Interviewer: How does a binder cover exposed aromatic rings and a proline while accommodating the lysines and glutamates around them? That is the problem at this site on cytochrome C from Sulfurovum sp.

The target sequence is: MKNVTKLALTALFGFAMLTTTVDAGSINKGQKIYAEKIKGQCADKTGGDFAVAFKQKEWEDAFKTGNFEVKVKEVCPKIETYKEKWTPHLFEFAYEYAGDTGNEPAC

The starting minibinder, 77 residues long, is: SMTPEDEALADLAADVFAQRGGSGAELIFEALKVLRQLRKARARAAAEGATREIRREIRRLERERRRFERIFRELAQ

Co-folded model of the target and the binder:
């Protein structure tokens, strides 16, 4: 850092701005899975409205006890198709944007 | 940014979860926590500058990521 020029420092800061969405990889996967696989089974509820339904600890406890899908179905009771490999990614998304976080997803 | 190695661990965790369900969930939660901490530390480095403390934390987390990757590769095979 101290050895970079003003231009290099600006470029690094600019790269950080450009790469922040890439840095949310598993959260991004969770958000995309929600939008593509869950939302249509959830009365088109937005991913943000889905995630705020529970606090971080509630999502965490559901995940740790093997009850994450149950918790998802509490928000989206009409789900017909759910694949367990979606769970860690959906969890990361829900956890990041949980009701007590104050965070809002970009979409 | 999320590296190919970070994405590989996330995908391995998903595969292990599909295989083991809730019985492995706590181990997977800890691995995912490492990835969340890496994302946040890298964002701080980009926003505030990569101080010695932030670089040390990133290296520690990358070691943890590699440890979980080895564990999950054995579990997924």
């Amino acid at each position: 850092m101290k050895n970079v020029t003003k231009l290099a420092l600006t470029a690094l800061f600019g790269f950080a701005m450009l790469t922040t969405t890439v840095d949310a990889g598993s959260i991004n996967k969770g958000q995309k899975i929600y939008a593509e696989k869950i939302k249509g089974q959830c009365a088109d509820k937005t991913g943000g409205d889905f995630a705020v339904a529970f606090k971080q600890k509630e999502w965490e406890d559901a995940f740790k006890t093997g009850n994450f899908e149950v918790k998802v179905k509490e928000v989206c009771p009409k789900i017909e198709t759910y694949k367990e490999k979606w769970t860690p990614h959906l969890f990361e998304f829900a956890y990041e944007y949980a009701g007590d976080t104050g965070n809002e997803p970009a979409c | 940014s999320m590296t190919p190695e970070d994405e590989a661990l996330a995908d391995l965790a998903a595969d292990v979860f599909a295989q083991r369900g809730g019985s492995g969930a706590e181990l997977i939660f800890e691995a995912l926590k490492v990835l969340r901490q890496l994302r946040k530390a890298r964002a701080r480095a980009a926003a505030e500058g990569a101080t010695r403390e932030i670089r040390r934390e990133i290296r520690r987390l990358e070691r943890e990521r590699r440890r979980f990757e080895r564990i999950f590769r054995e579990l997924a095979q």

Designer: Two binder helices share the job. The first lays A14 and F17 against target P88, while D11 pairs with target K29. The second sets I28 and F29 against target F63, while R36 and R39 form salt bridges with target E92 and E96. All structures and effects here come from computation, not experiment.

Interviewer: What does A14G+I28V do to the binder?

Designer: It is predicted to strengthen binding, and this mutant becomes the reference, the best design so far, on which further edits are made. Glycine gives up most of alanine's contact with target P88 and H89, while valine keeps target F63 and also reaches P88. Smaller side chains may let the helices settle around the proline, but neither edit can be credited alone.

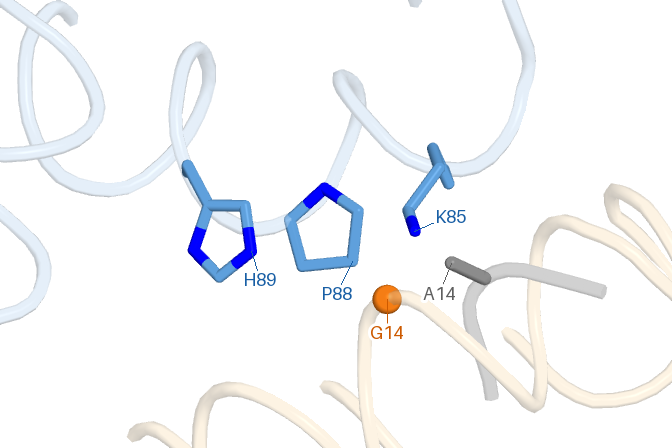
A14G is shown by target K85, P88 and H89, with the old side chain in gray, the new in orange and target residues in blue. Each close-up shows one of several predicted models, with close polar atoms joined by dashes; only those that persist from model to model count as bonds in the text.

Interviewer: And E26A+R36N?

Designer: Predicted binding weakens greatly. In the reference, binder E26 rests against target K64, and R36 meets target Y95 and pairs with E92. Shorter, neutral replacements plausibly lose that reach and attraction, but the mutant cannot be placed reliably, so its contacts are unknown.

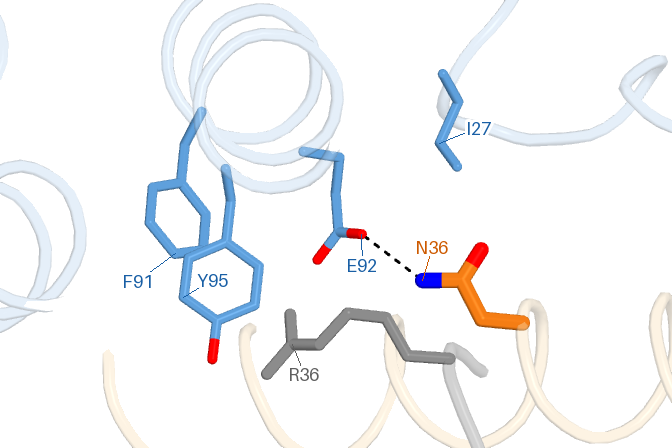
R36N is shown with target I27, F91, E92 and Y95.

Interviewer: What about A8R?

Designer: It is predicted to strengthen binding greatly and joins the reference. Neither alanine nor arginine at this first-helix position holds a consistent contact with the target, so the contacts do not explain the gain.

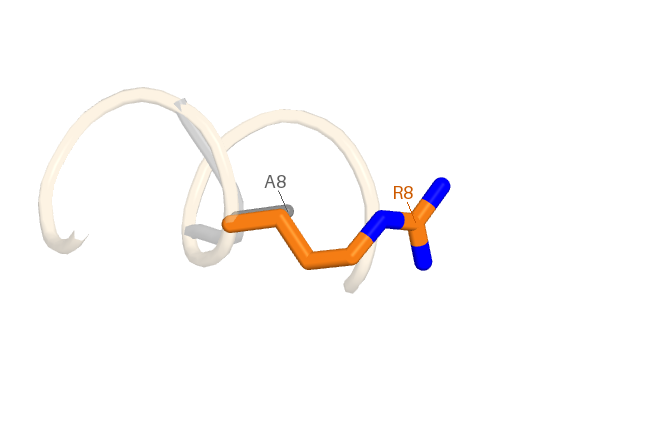
A8R is shown with the old binder laid onto the new pose and no target residue close enough to draw.

Interviewer: How does G14Y+A25E fare?

Designer: This mutant is predicted to weaken binding sharply. Tyrosine presses against target P88 and H89, which glycine only grazes, and hydrogen-bonds to target S26. Glutamate keeps alanine's contacts with target F63 and K64 and adds G66. However, the binder shifts, separating its M2, D11 and V28 from target G25, K29 and P88, respectively. The added bulk probably buys local contacts at the expense of overall fit.

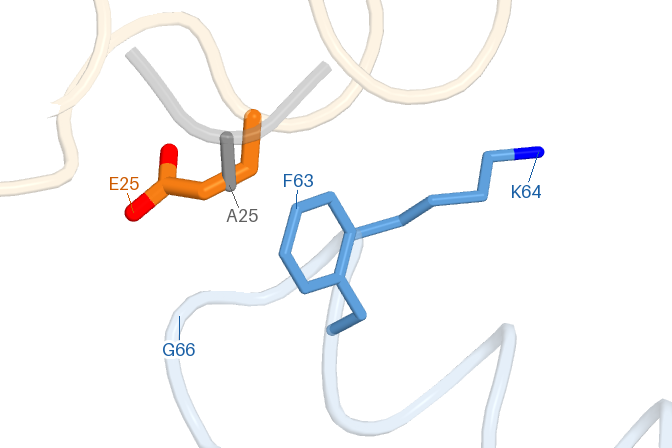
A25E is shown with target F63, K64 and G66.

Interviewer: What happens with A25F+R36K?

Designer: Binding is expected to be much weaker. Phenylalanine keeps target K64 but loses alanine's contact with F63, and lysine preserves the salt bridge to target E92 but loses Y95. Binder A10 gains contacts, including a backbone hydrogen bond to target H89, yet binder E26, V28 and F29 each lose a partner. That suggests a poorly seated second helix.

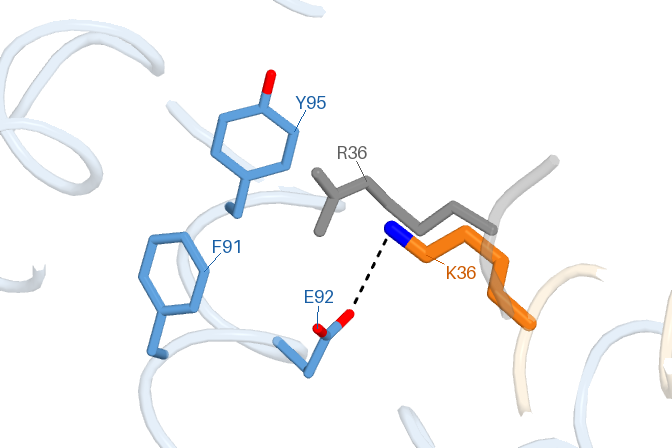
R36K is shown with target F91, E92 and Y95.

Interviewer: And F17G+G22A?

Designer: The prediction is a large weakening of binding, with no dependable bound arrangement. In the reference, binder F17 lies across target F63, E84, T87 and P88, while G22 skims target G66. Glycine removes the ring and may loosen the helix, and alanine may crowd position 22. Either could be responsible.

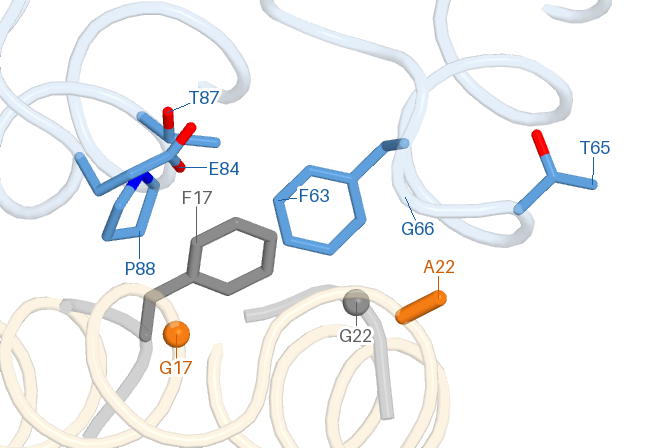
F17G+G22A is shown with target F63, G66, E84, T87 and P88.

Interviewer: What does F17Y+A18G give?

Designer: It is predicted to strengthen binding, so both edits enter the reference. Tyrosine keeps the same target neighbors as phenylalanine. Where alanine leans on target K85, glycine only brushes E84 and K85, and binder E26 loses target K64. These contacts leave the improvement unexplained.

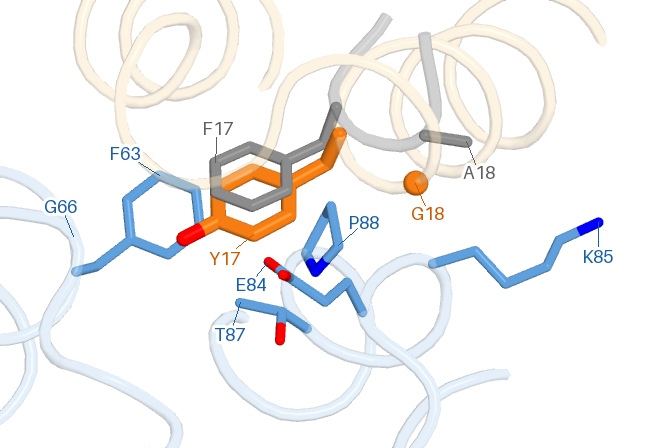
F17Y+A18G is shown with target F63, E84, K85, T87 and P88.

Interviewer: How about A25G+R36K?

Designer: Modelled binding weakens greatly. Glycine retains little of alanine's contact with target K64. Lysine loses arginine's salt bridge to target E92 and scarcely reaches Y95 and E96. Binder Y17 gains a hydrogen bond to the backbone of target F63, and binder E26 regains target K64, apparently without making up the loss.

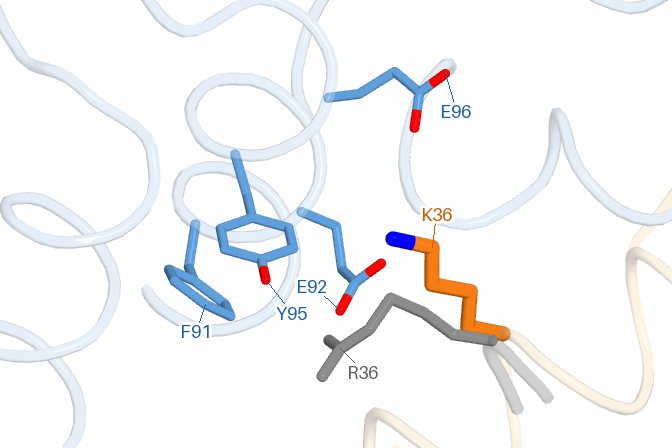
R36K is shown with target F91, E92, Y95 and E96.

Interviewer: And E7R+A25D?

Designer: The pair is predicted to weaken binding severely. Position 7 has no lasting target contact before or after. Aspartate trades alanine's fit against target K64 for glancing contacts from F63 through G66. I suspect the aspartate, which is costly to shield from water, though its effect is not isolated.

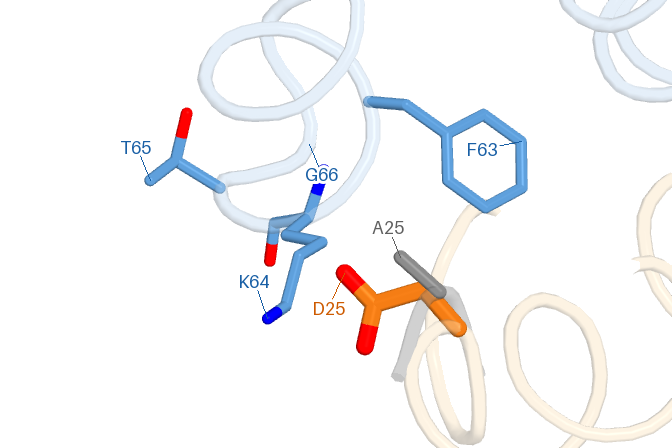
A25D is shown with target F63, K64, T65 and G66.

Interviewer: What comes of D11W+F29E?

Designer: Much weaker predicted binding. Tryptophan lies against target K29 but cannot replace aspartate's salt bridge. Glutamate keeps phenylalanine's neighbors, target E60, F63, K64 and F91, which puts a negative charge beside both E60 and the aromatic rings. Binder K33 also comes near target K64. Lost attraction and new repulsion probably both contribute.

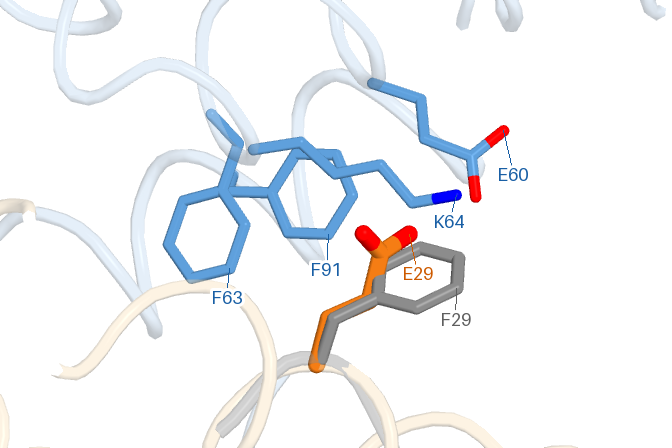
F29E is shown with target E60, F63, K64 and F91, with the old binder laid onto the new pose.

Interviewer: What about R36Y?

Designer: Predicted binding is about the same, so the reference keeps arginine. Tyrosine loses the salt bridge to target E92 but stays against Y95 and hydrogen-bonds to target Q56. Binder R39 now pairs with target E92, binder K40 with target E96, and binder L32 reaches target F91. Neighbors appear able to take over arginine's electrostatic role.

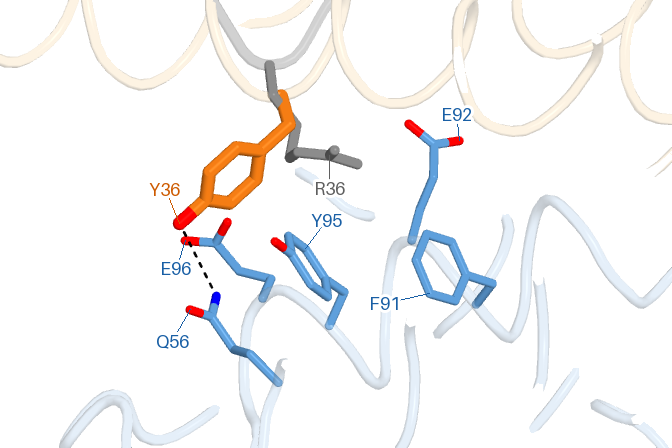
R36Y is shown with target Q56, F91, E92, Y95 and E96.

Interviewer: And R20H?

Designer: It leaves expected binding essentially unchanged and is not carried forward. Neither side chain at this first-helix position engages the target steadily.

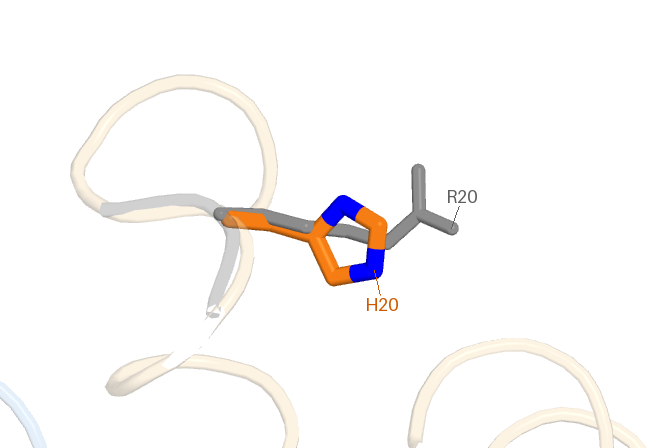
R20H is shown with no target residue near enough to draw.

Interviewer: How does M2L+A47D compare?

Designer: It is roughly level with the reference in predicted binding, and neither edit is kept. In the binder's opening loop, leucine keeps methionine's contact with target G25 but loses S26. Position 47, on the second helix, has no regular partner either way.

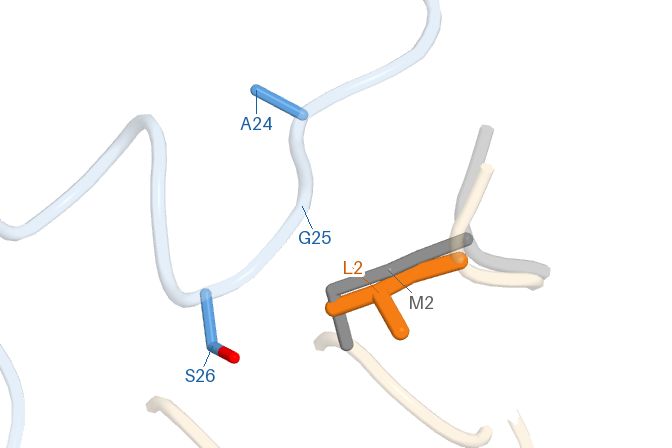
M2L is shown with target A24, G25 and S26.

Interviewer: What does A47L do?

Designer: Computed binding hardly moves, and the reference stands. Like alanine and aspartate, leucine makes no persistent target contact here, which suggests a tolerant position.

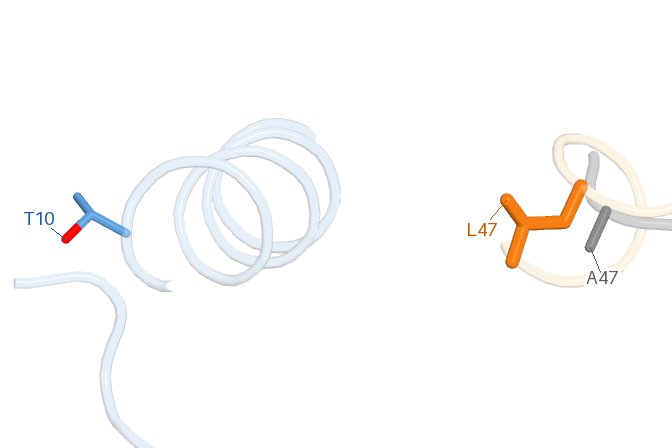
A47L is shown with target T10.

Interviewer: And S1N+L32D?

Designer: That mutant is predicted to weaken binding greatly, and its placement is too uncertain to read contacts from. In the reference, binder S1 has no steady partner, whereas L32 nestles among target F63, P88 and E92. Putting an acid against nonpolar rings and another acid is the likelier cause.

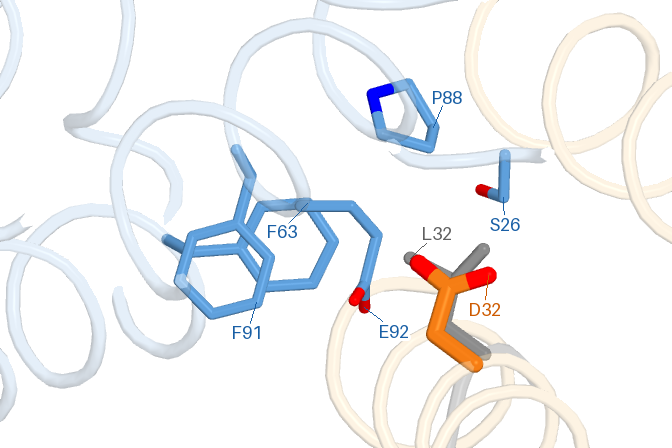
L32D is shown with target S26, F63, P88, F91 and E92.

Interviewer: What happens with Y17T?

Designer: Little changes in predicted binding, and tyrosine stays in the reference. Threonine keeps target T87 and P88 but loses F63 and E84, while binder A13 gains contact with P88. An aromatic ring therefore seems dispensable here.

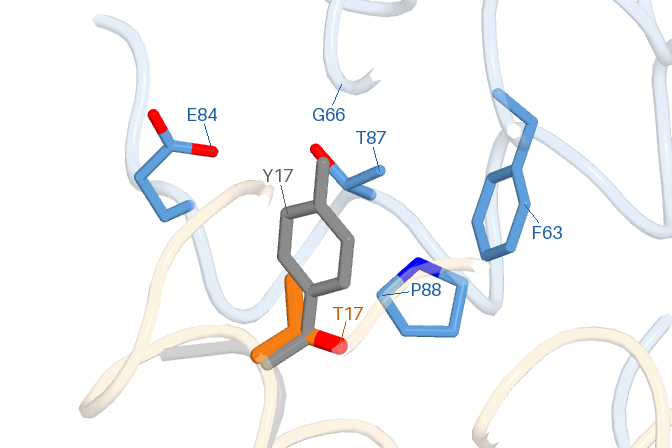
Y17T is shown with target F63, E84, T87 and P88.

Interviewer: How about S1Y+Y17V?

Designer: A large weakening of binding is predicted. The new tyrosine grazes target D23, where serine has no stable contact. Valine keeps target E84, T87 and P88 but loses F63, and binder A13 again meets P88. Threonine also loses F63, so that alone is no explanation. Valine's lack of a hydroxyl could matter, as could the terminal edit.

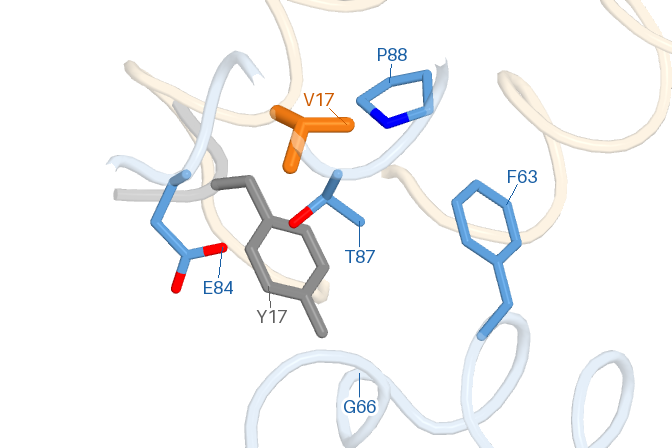
Y17V is shown with target F63, E84, T87 and P88.

Interviewer: And D15S+Y17F?

Designer: Together they are predicted to weaken binding greatly. Serine loses the salt bridge that binder D15 makes from the first helix to target K85, while phenylalanine keeps all of tyrosine's neighbors. The lost charge pair is the more evident explanation, although a role for the hydroxyl cannot be excluded.

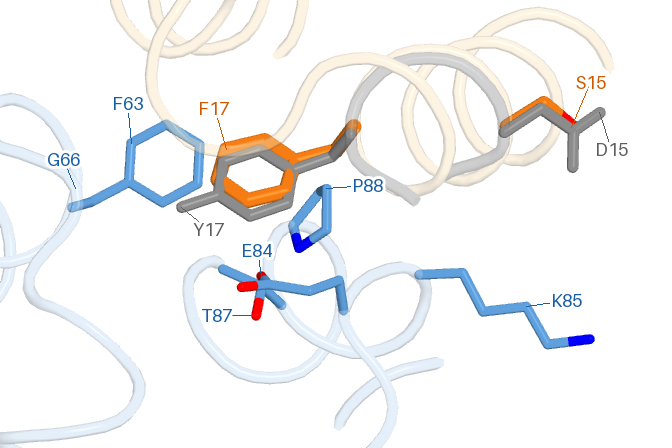
D15S+Y17F is shown with target F63, E84, K85, T87 and P88.

Interviewer: Which design is best overall?

Designer: The one carrying A8R+A14G+F17Y+A18G+I28V, which is predicted to bind far more strongly than the start, with a confidently modelled interface.

Its sequence is: SMTPEDERLADLAGDVYGQRGGSGAELVFEALKVLRQLRKARARAAAEGATREIRREIRRLERERRRFERIFRELAQ

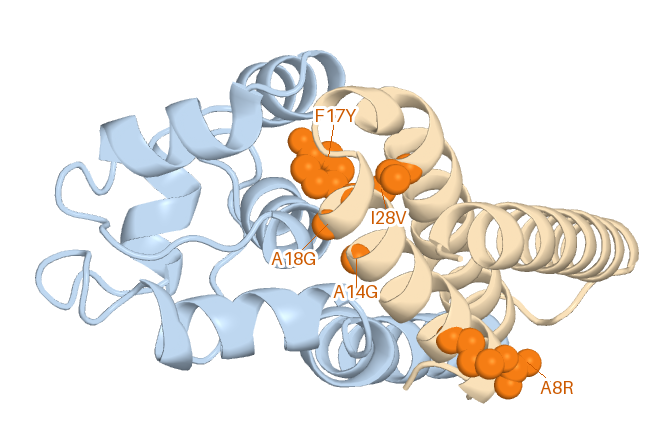
The final complex is shown with the target in pale blue, the binder in pale orange and side chains that differ from the start as orange spheres.

Interviewer: So what does this target want from a binder?

Designer: The predictions favor a nonpolar center, with binder V28, F29 and L32 covering target F63, P88 and F91. Around it they favor complementary charges: binder D11 and D15 opposite target K29 and K85, and binder R36 and R39 opposite target E92 and E96. Tyrosine serves about as well at 36, where it preserves contact with target Y95. Binder position 17 takes tyrosine or threonine against target T87 and P88. Small residues suit binder positions 14, 18 and 25, with glycine at the first two and alanine at the third, and arginine is favored at 8 for reasons the contacts do not reveal.

The warnings all come from paired edits, so individual blame is uncertain. In the binder, the predictions disfavor acids at 29 or 32, bulk at 14, replacing A25, glycine or valine at 17, lysine or asparagine at 36, and removing the acids that pair with the target's lysines.